This site, on a helix-turn-helix DNA-binding protein from Puppervirus, poses a mixed chemical problem. A binder must pair with an exposed strand, cover small hydrophobic patches and accommodate many carboxylates, some with arginines close by.

Target: MSTQLWGQTAQLRLIRARVGLSQHDLASRLGVSRRTYQLMEQGRVPVPAGLLTDLDKVLDDFTAEVEKLRAVLIEKIGETVDLDEHADAWDLSVLAAVANSIPVVVDSAVDREARQKQQEGVLR

Starting minibinder, 64 residues: MEITRMHNGRYLVRVVRYQPILVGPEDPEKHVSIRTKKDEADTEAEARALAERFERELEAEEAQ

All structures and outcomes here are computed, not measured, and real binding may differ. Residues belong to the binder unless marked as the target's.

Initially, Lys30 and Val32 in the third strand pair their backbone with target Thr80 and Asp82. Tyr18 and Ile34 cover target Leu69, while Met6, His7 and Asn8 lie around target Leu30 and Gly31.

## Step 1: positions 29 and 31

If the binder takes on p.Glu29Arg and p.His31Tyr, its predicted engagement is enhanced. Loop residue Glu29 only grazes target Thr80, whereas arginine forms a salt bridge with target Asp107, despite nearby target Arg115. Tyrosine keeps histidine's contact with target Thr80, reaches target Arg112 and hydrogen-bonds to target Asp107. Engaging that carboxylate probably helps, and both mutations enter the working design.

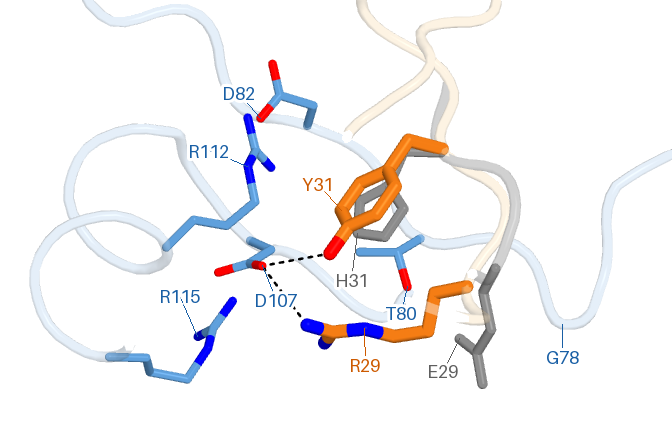
Mutations p.His31Tyr and p.Glu29Arg near target Thr80, Asp107 and Arg112, with old side chains gray, new ones orange and target residues blue. Dashes in these pictures mark polar contacts in a single prediction; the description keeps to bonds found in a majority of the models.

## Step 2: positions 12, 27, 33 and 36

Provided p.Leu12Met, p.Asp27Asn, p.Ser33Glu and p.Thr36Arg are present, the binder's hold is expected to loosen sharply. Arg36 replaces a hydrogen bond with salt bridges to target Asp84 and Asp91. However, Glu33 puts negative charge beside target Asp82 and Asp84, and binder Arg29 loses its bridge. These costs may outweigh the gain.

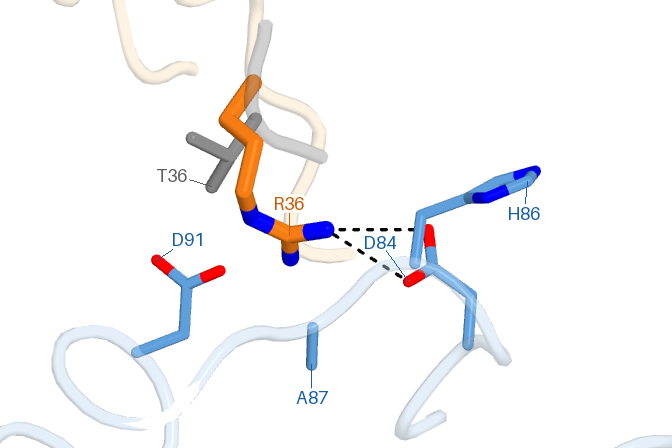
Mutation p.Thr36Arg near target Asp84 and Asp91.

## Step 3: positions 6 and 31

With p.Met6Trp and p.Tyr31Lys in place, the binder is predicted to fall far below the working design. No reliable complex emerges, so the new contacts are unknown. Tryptophan may be too bulky beside target Leu30 and Gly31, or lysine may substitute poorly for the ring against target Thr80.

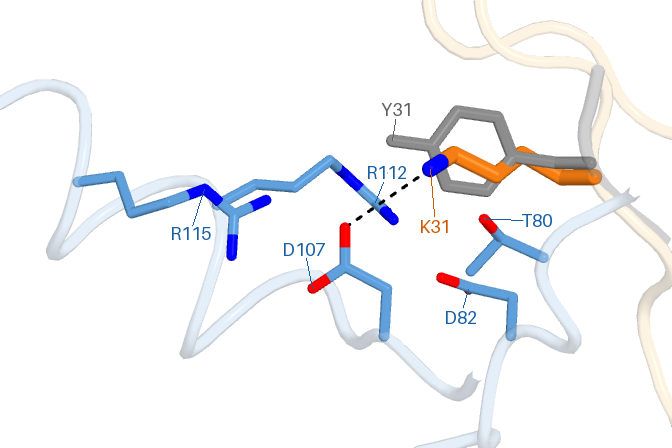
Mutation p.Tyr31Lys near target Thr80, Asp107 and Arg112.

## Step 4: positions 12 and 18

If the binder takes on p.Leu12Pro and p.Tyr18Ile, its modelled engagement is impaired. Proline gives up leucine's contact with target Arg29 and, lacking a backbone NH, may disturb the second strand. Isoleucine still touches target Leu69 and Val72 but loses tyrosine's reach to target Lys68.

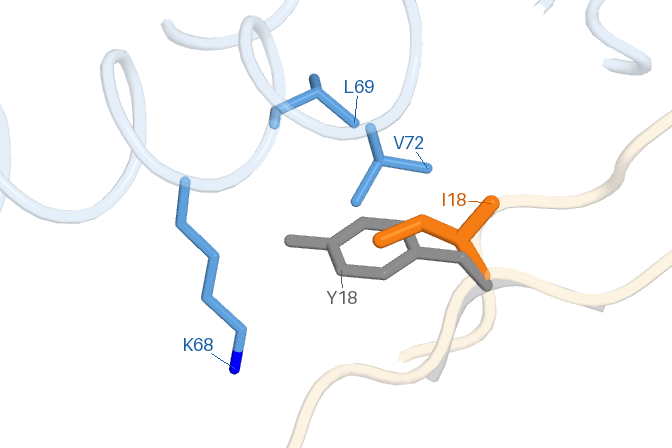
Mutation p.Tyr18Ile beside target Lys68, Leu69 and Val72.

## Step 5: positions 14, 16, 31 and 32

Given p.Arg14Val, p.Val16Arg, p.Tyr31His and p.Val32Gln, the computed hold loosens greatly. Arg16 takes over Arg14's bridges to target Glu65 and Asp91, but not its contact with target Trp90. His31 hydrogen-bonds to target Asp82 instead of Asp107. Gln32 keeps the strand pairing but leaves target Val81. New polar bonds apparently cannot repay the lost packing.

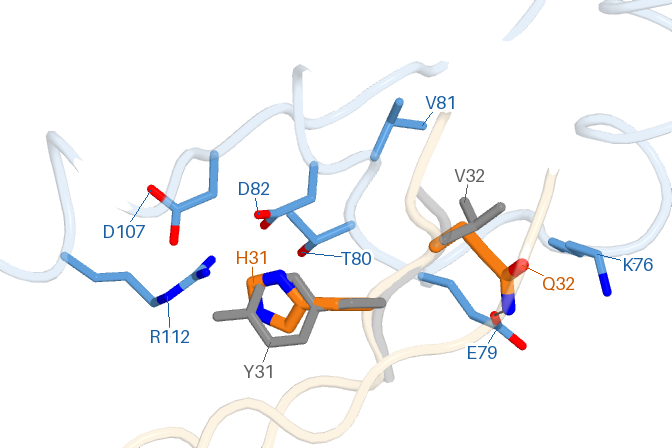
Mutations p.Val32Gln and p.Tyr31His along target Glu79 to Asp82.

## Step 6: positions 31 and 38

With p.Tyr31Ile and p.Lys38Leu, the binder is predicted to underperform the working design by a wide margin. Its placement is uncertain, but chemistry suggests a reason: these hydrocarbon side chains can supply neither tyrosine's hydrogen bond to target Asp107 nor lysine's bridge to target Asp88.

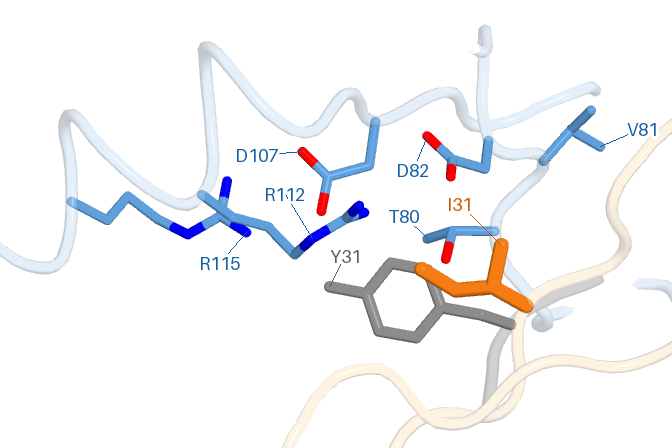
Mutation p.Tyr31Ile near target Thr80 and Asp107.

## Step 7: positions 6, 18, 30 and 34

If the binder adopts p.Met6Leu, p.Tyr18Leu, p.Lys30Glu and p.Ile34Ala, its expected engagement is severely impaired. No trustworthy arrangement is found. Shrinking residues 18 and 34 may uncover target Leu69, while Glu30 would face another acid, target Glu79.

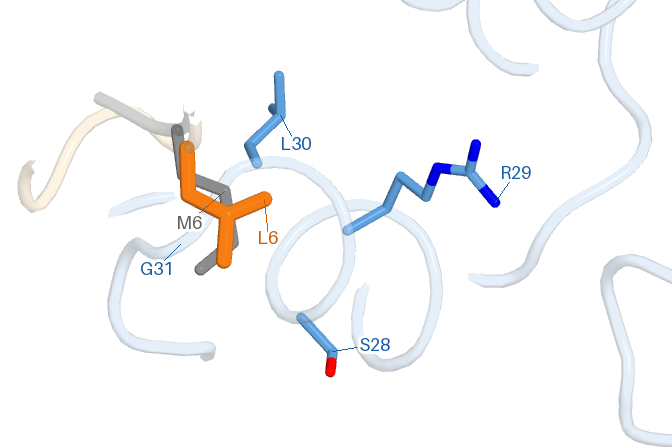
Mutation p.Met6Leu beside target Leu30 and Gly31.

## Step 8: positions 12, 18, 29 and 31

Provided p.Leu12Gln, p.Tyr18Phe, p.Arg29Asn and p.Tyr31Met are present, the predicted hold weakens drastically. The new contacts cannot be assigned. Removing both side chains that engage target Asp107 is a plausible cause, though the other mutations may contribute.

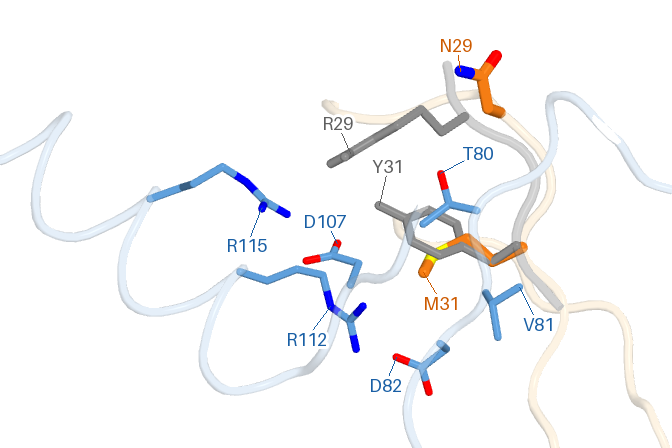
Mutations p.Tyr31Met and p.Arg29Asn near target Asp107 and Arg115.

## Step 9: positions 8, 12, 14 and 30

With p.Asn8Ile, p.Leu12Tyr, p.Arg14Val and p.Lys30Glu in place, the modelled binder trails far behind the working design. It finds no convincing position on the target. Possible costs include losing Asn8's side-chain hydrogen bond to target Gly31 and Arg14's bridges to target Glu65 and Asp91.

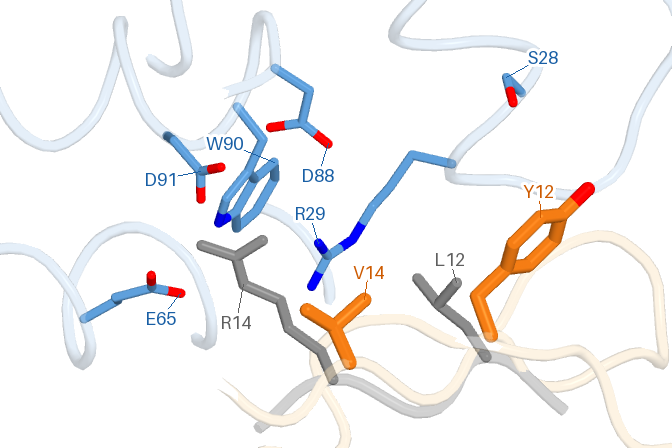
Mutations p.Arg14Val and p.Leu12Tyr, laid onto the earlier design's pose, near target Arg29, Glu65 and Asp91.

## Step 10: positions 7, 23, 30 and 33

If the binder takes on p.His7Phe, p.Val23Arg, p.Lys30Arg and p.Ser33Arg, its predicted engagement is enhanced. Phenylalanine gives up histidine's hydrogen bond to target Asp54 but keeps the backbone bond to target Leu30. Its nonpolar ring suits the patch of target Val32, Pro48 and Leu51, and also reaches target Gly50.

Arg30 adds a salt bridge to target Glu79, and Arg33 bridges to target Asp82, which serine hardly reaches. Tyr31 shifts its packing from target Asp107 to Asp82. Arg23, like valine, rests against target Arg112, now with like charges close together. Better charge pairing and hydrophobic coverage could both contribute, and all four mutations join the working design.

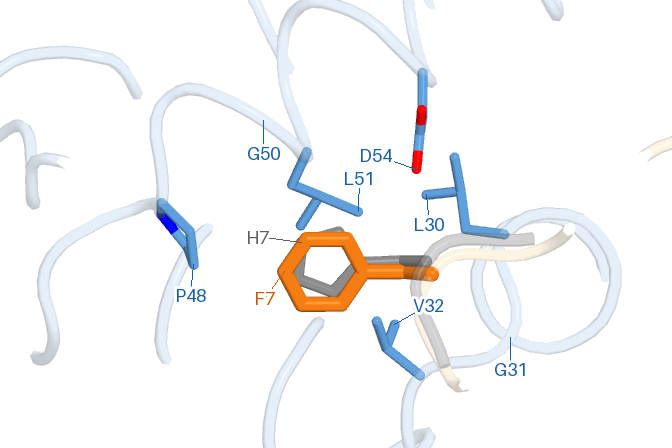
Mutation p.His7Phe among target Val32, Pro48, Gly50 and Leu51.

## Step 11: positions 7, 27, 29 and 35

Given p.Phe7Leu, p.Asp27Val, p.Arg29Leu and p.Arg35Leu, the hold is expected to loosen sharply. The complex is too uncertain to read, but leucines cannot replace the arginines' bridges to target Asp107 and Asp84, which may explain the drop.

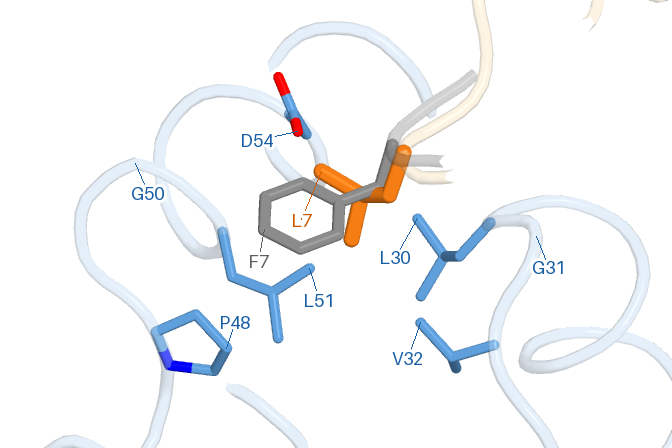
Mutation p.Phe7Leu near target Val32, Pro48 and Leu51.

## Step 12: positions 6 and 27

With p.Met6Asn and p.Asp27Gly, the binder is predicted to fall far short of the working design. Asn6 still touches target Leu30 and Gly31, and Asp27 has little contact to lose, so direct contacts explain little. Glycine may loosen its loop: Pro25 and Glu26 replace Arg23 against target Arg112, with Glu26 close to acidic target Asp107.

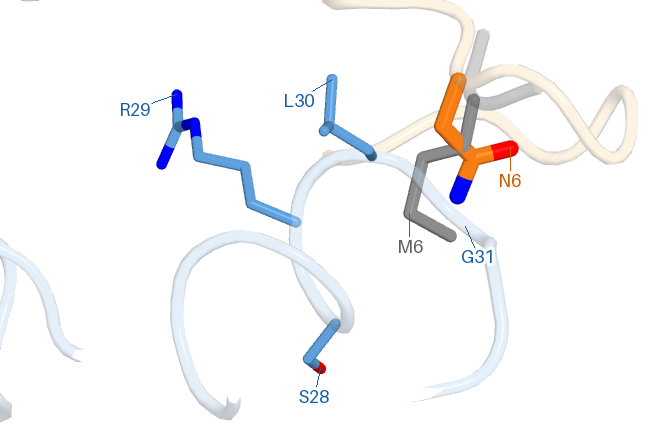
Mutation p.Met6Asn beside target Leu30 and Gly31.

## Step 13: positions 14 and 38

If the binder adopts p.Arg14Leu and p.Lys38Arg, its computed engagement is greatly impaired. Leucine forfeits the bridges to target Glu65 and Asp91 and only brushes target Trp90, while Glu2 loses its bridge to target Arg29. Arg38 preserves the pairing with target Asp88, making position 14 the likelier cause.

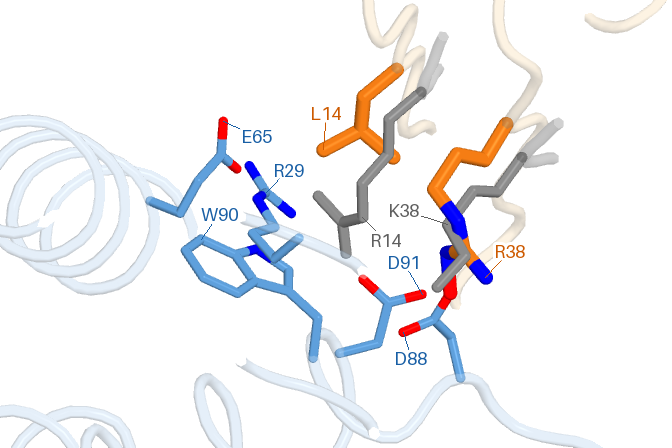
Mutations p.Arg14Leu and p.Lys38Arg near target Glu65, Asp88, Trp90 and Asp91.

## Step 14: positions 16 and 38

Provided p.Val16Arg and p.Lys38Glu are present, the predicted hold stays about the same. Glu38 turns a bridge with target Asp88 into a meeting of like charges. Meanwhile Arg16 bridges to target Glu65, which valine only skims, and Arg14 switches from that residue to target Asp88. This exchange of partners may offset the charge reversal. Neither mutation is kept.

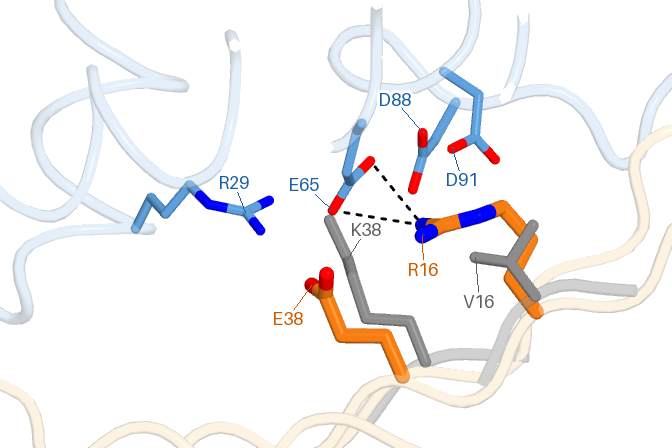
Mutations p.Val16Arg and p.Lys38Glu near target Glu65 and Asp88.

## Step 15: positions 6, 7, 30 and 33

With p.Met6Lys, p.Phe7His, p.Arg30Glu and p.Arg33Ser in place, the binder is expected to underperform the working design. Lys6 adds a hydrogen bond to the backbone of target Ser28, and His7 regains target Asp54. The bridges to target Glu79 and Asp82 from positions 30 and 33 disappear, however, and Glu30 sits beside the former acid. Poorer charge matching plausibly dominates.

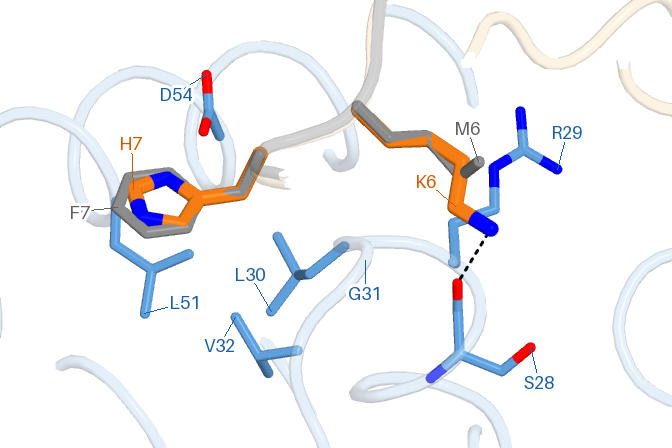
Mutations p.Phe7His and p.Met6Lys near target Ser28, Leu30 and Asp54.

## Step 16: positions 2, 29, 32 and 34

If the binder takes on p.Glu2Pro, p.Arg29Gln, p.Val32Ala and p.Ile34Met, its modelled engagement is severely impaired. Pro2 and Gln29 lose bridges to target Arg29 and Asp107, respectively. Ala32 no longer touches the side chains of target Lys76 and Val81, and Met34 leaves target Leu69 and Val81 for Asp91. Backbone pairing persists, suggesting that it is insufficient alone.

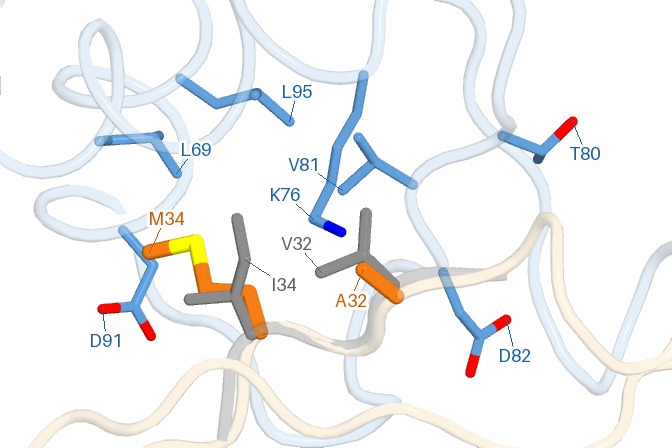
Mutations p.Val32Ala and p.Ile34Met near target Leu69, Lys76 and Val81.

## Step 17: positions 7 and 29

Given p.Phe7Tyr and p.Arg29Glu, the predicted hold loosens. Tyrosine reproduces phenylalanine's contacts, whereas glutamate abandons target Asp107. The lost bridge is the more evident explanation, though a cost from the added hydroxyl cannot be excluded.

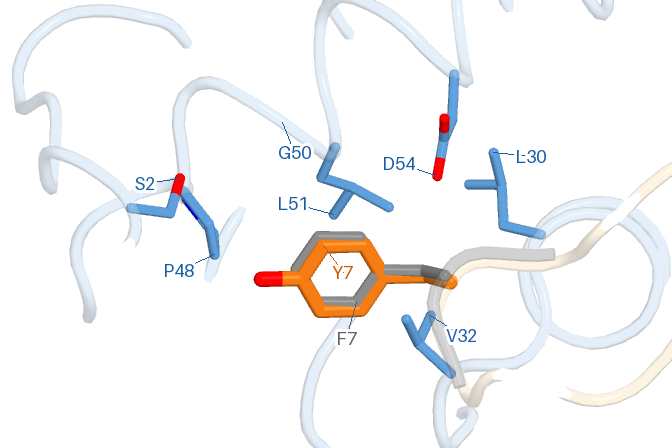
Mutation p.Phe7Tyr near target Val32, Pro48 and Leu51.

## The resulting design

The best design combines p.Glu29Arg and p.His31Tyr from step 1 with p.His7Phe, p.Val23Arg, p.Lys30Arg and p.Ser33Arg from step 10. It is predicted to be far better than the start, with moderate confidence in its interface.

Final sequence: MEITRMFNGRYLVRVVRYQPILRGPEDPRRYVRIRTKKDEADTEAEARALAERFERELEAEEAQ

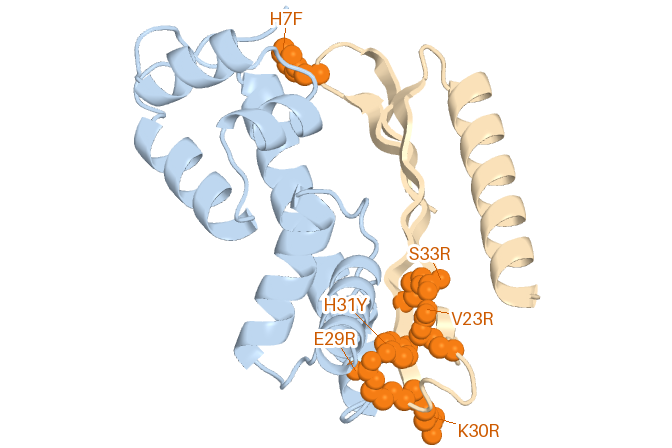
The final complex, with the target pale blue, the binder pale orange and side chains that differ from the start as orange spheres.

## What this target wants

The predictions favor a third strand paired with target Thr80 and Asp82, supported by branched hydrophobic residues at 32 and 34 against target Val81. They also favor aromatic rings at 7, 18 and 31, and retaining methionine at 6.

Around this packing, they favor arginines facing acids: position 14 with target Glu65 and Asp91, 29 with target Asp107, 30 with target Glu79, 33 with target Asp82 and 35 with target Asp84. Positive charge at 38 appears dispensable when Arg16 is present.

They argue against acids at 29, 30 or 33, aliphatic residues at 14, nonaromatic residues at 31, and proline within the strands. Because every step changes several residues, each single-position preference remains an inference.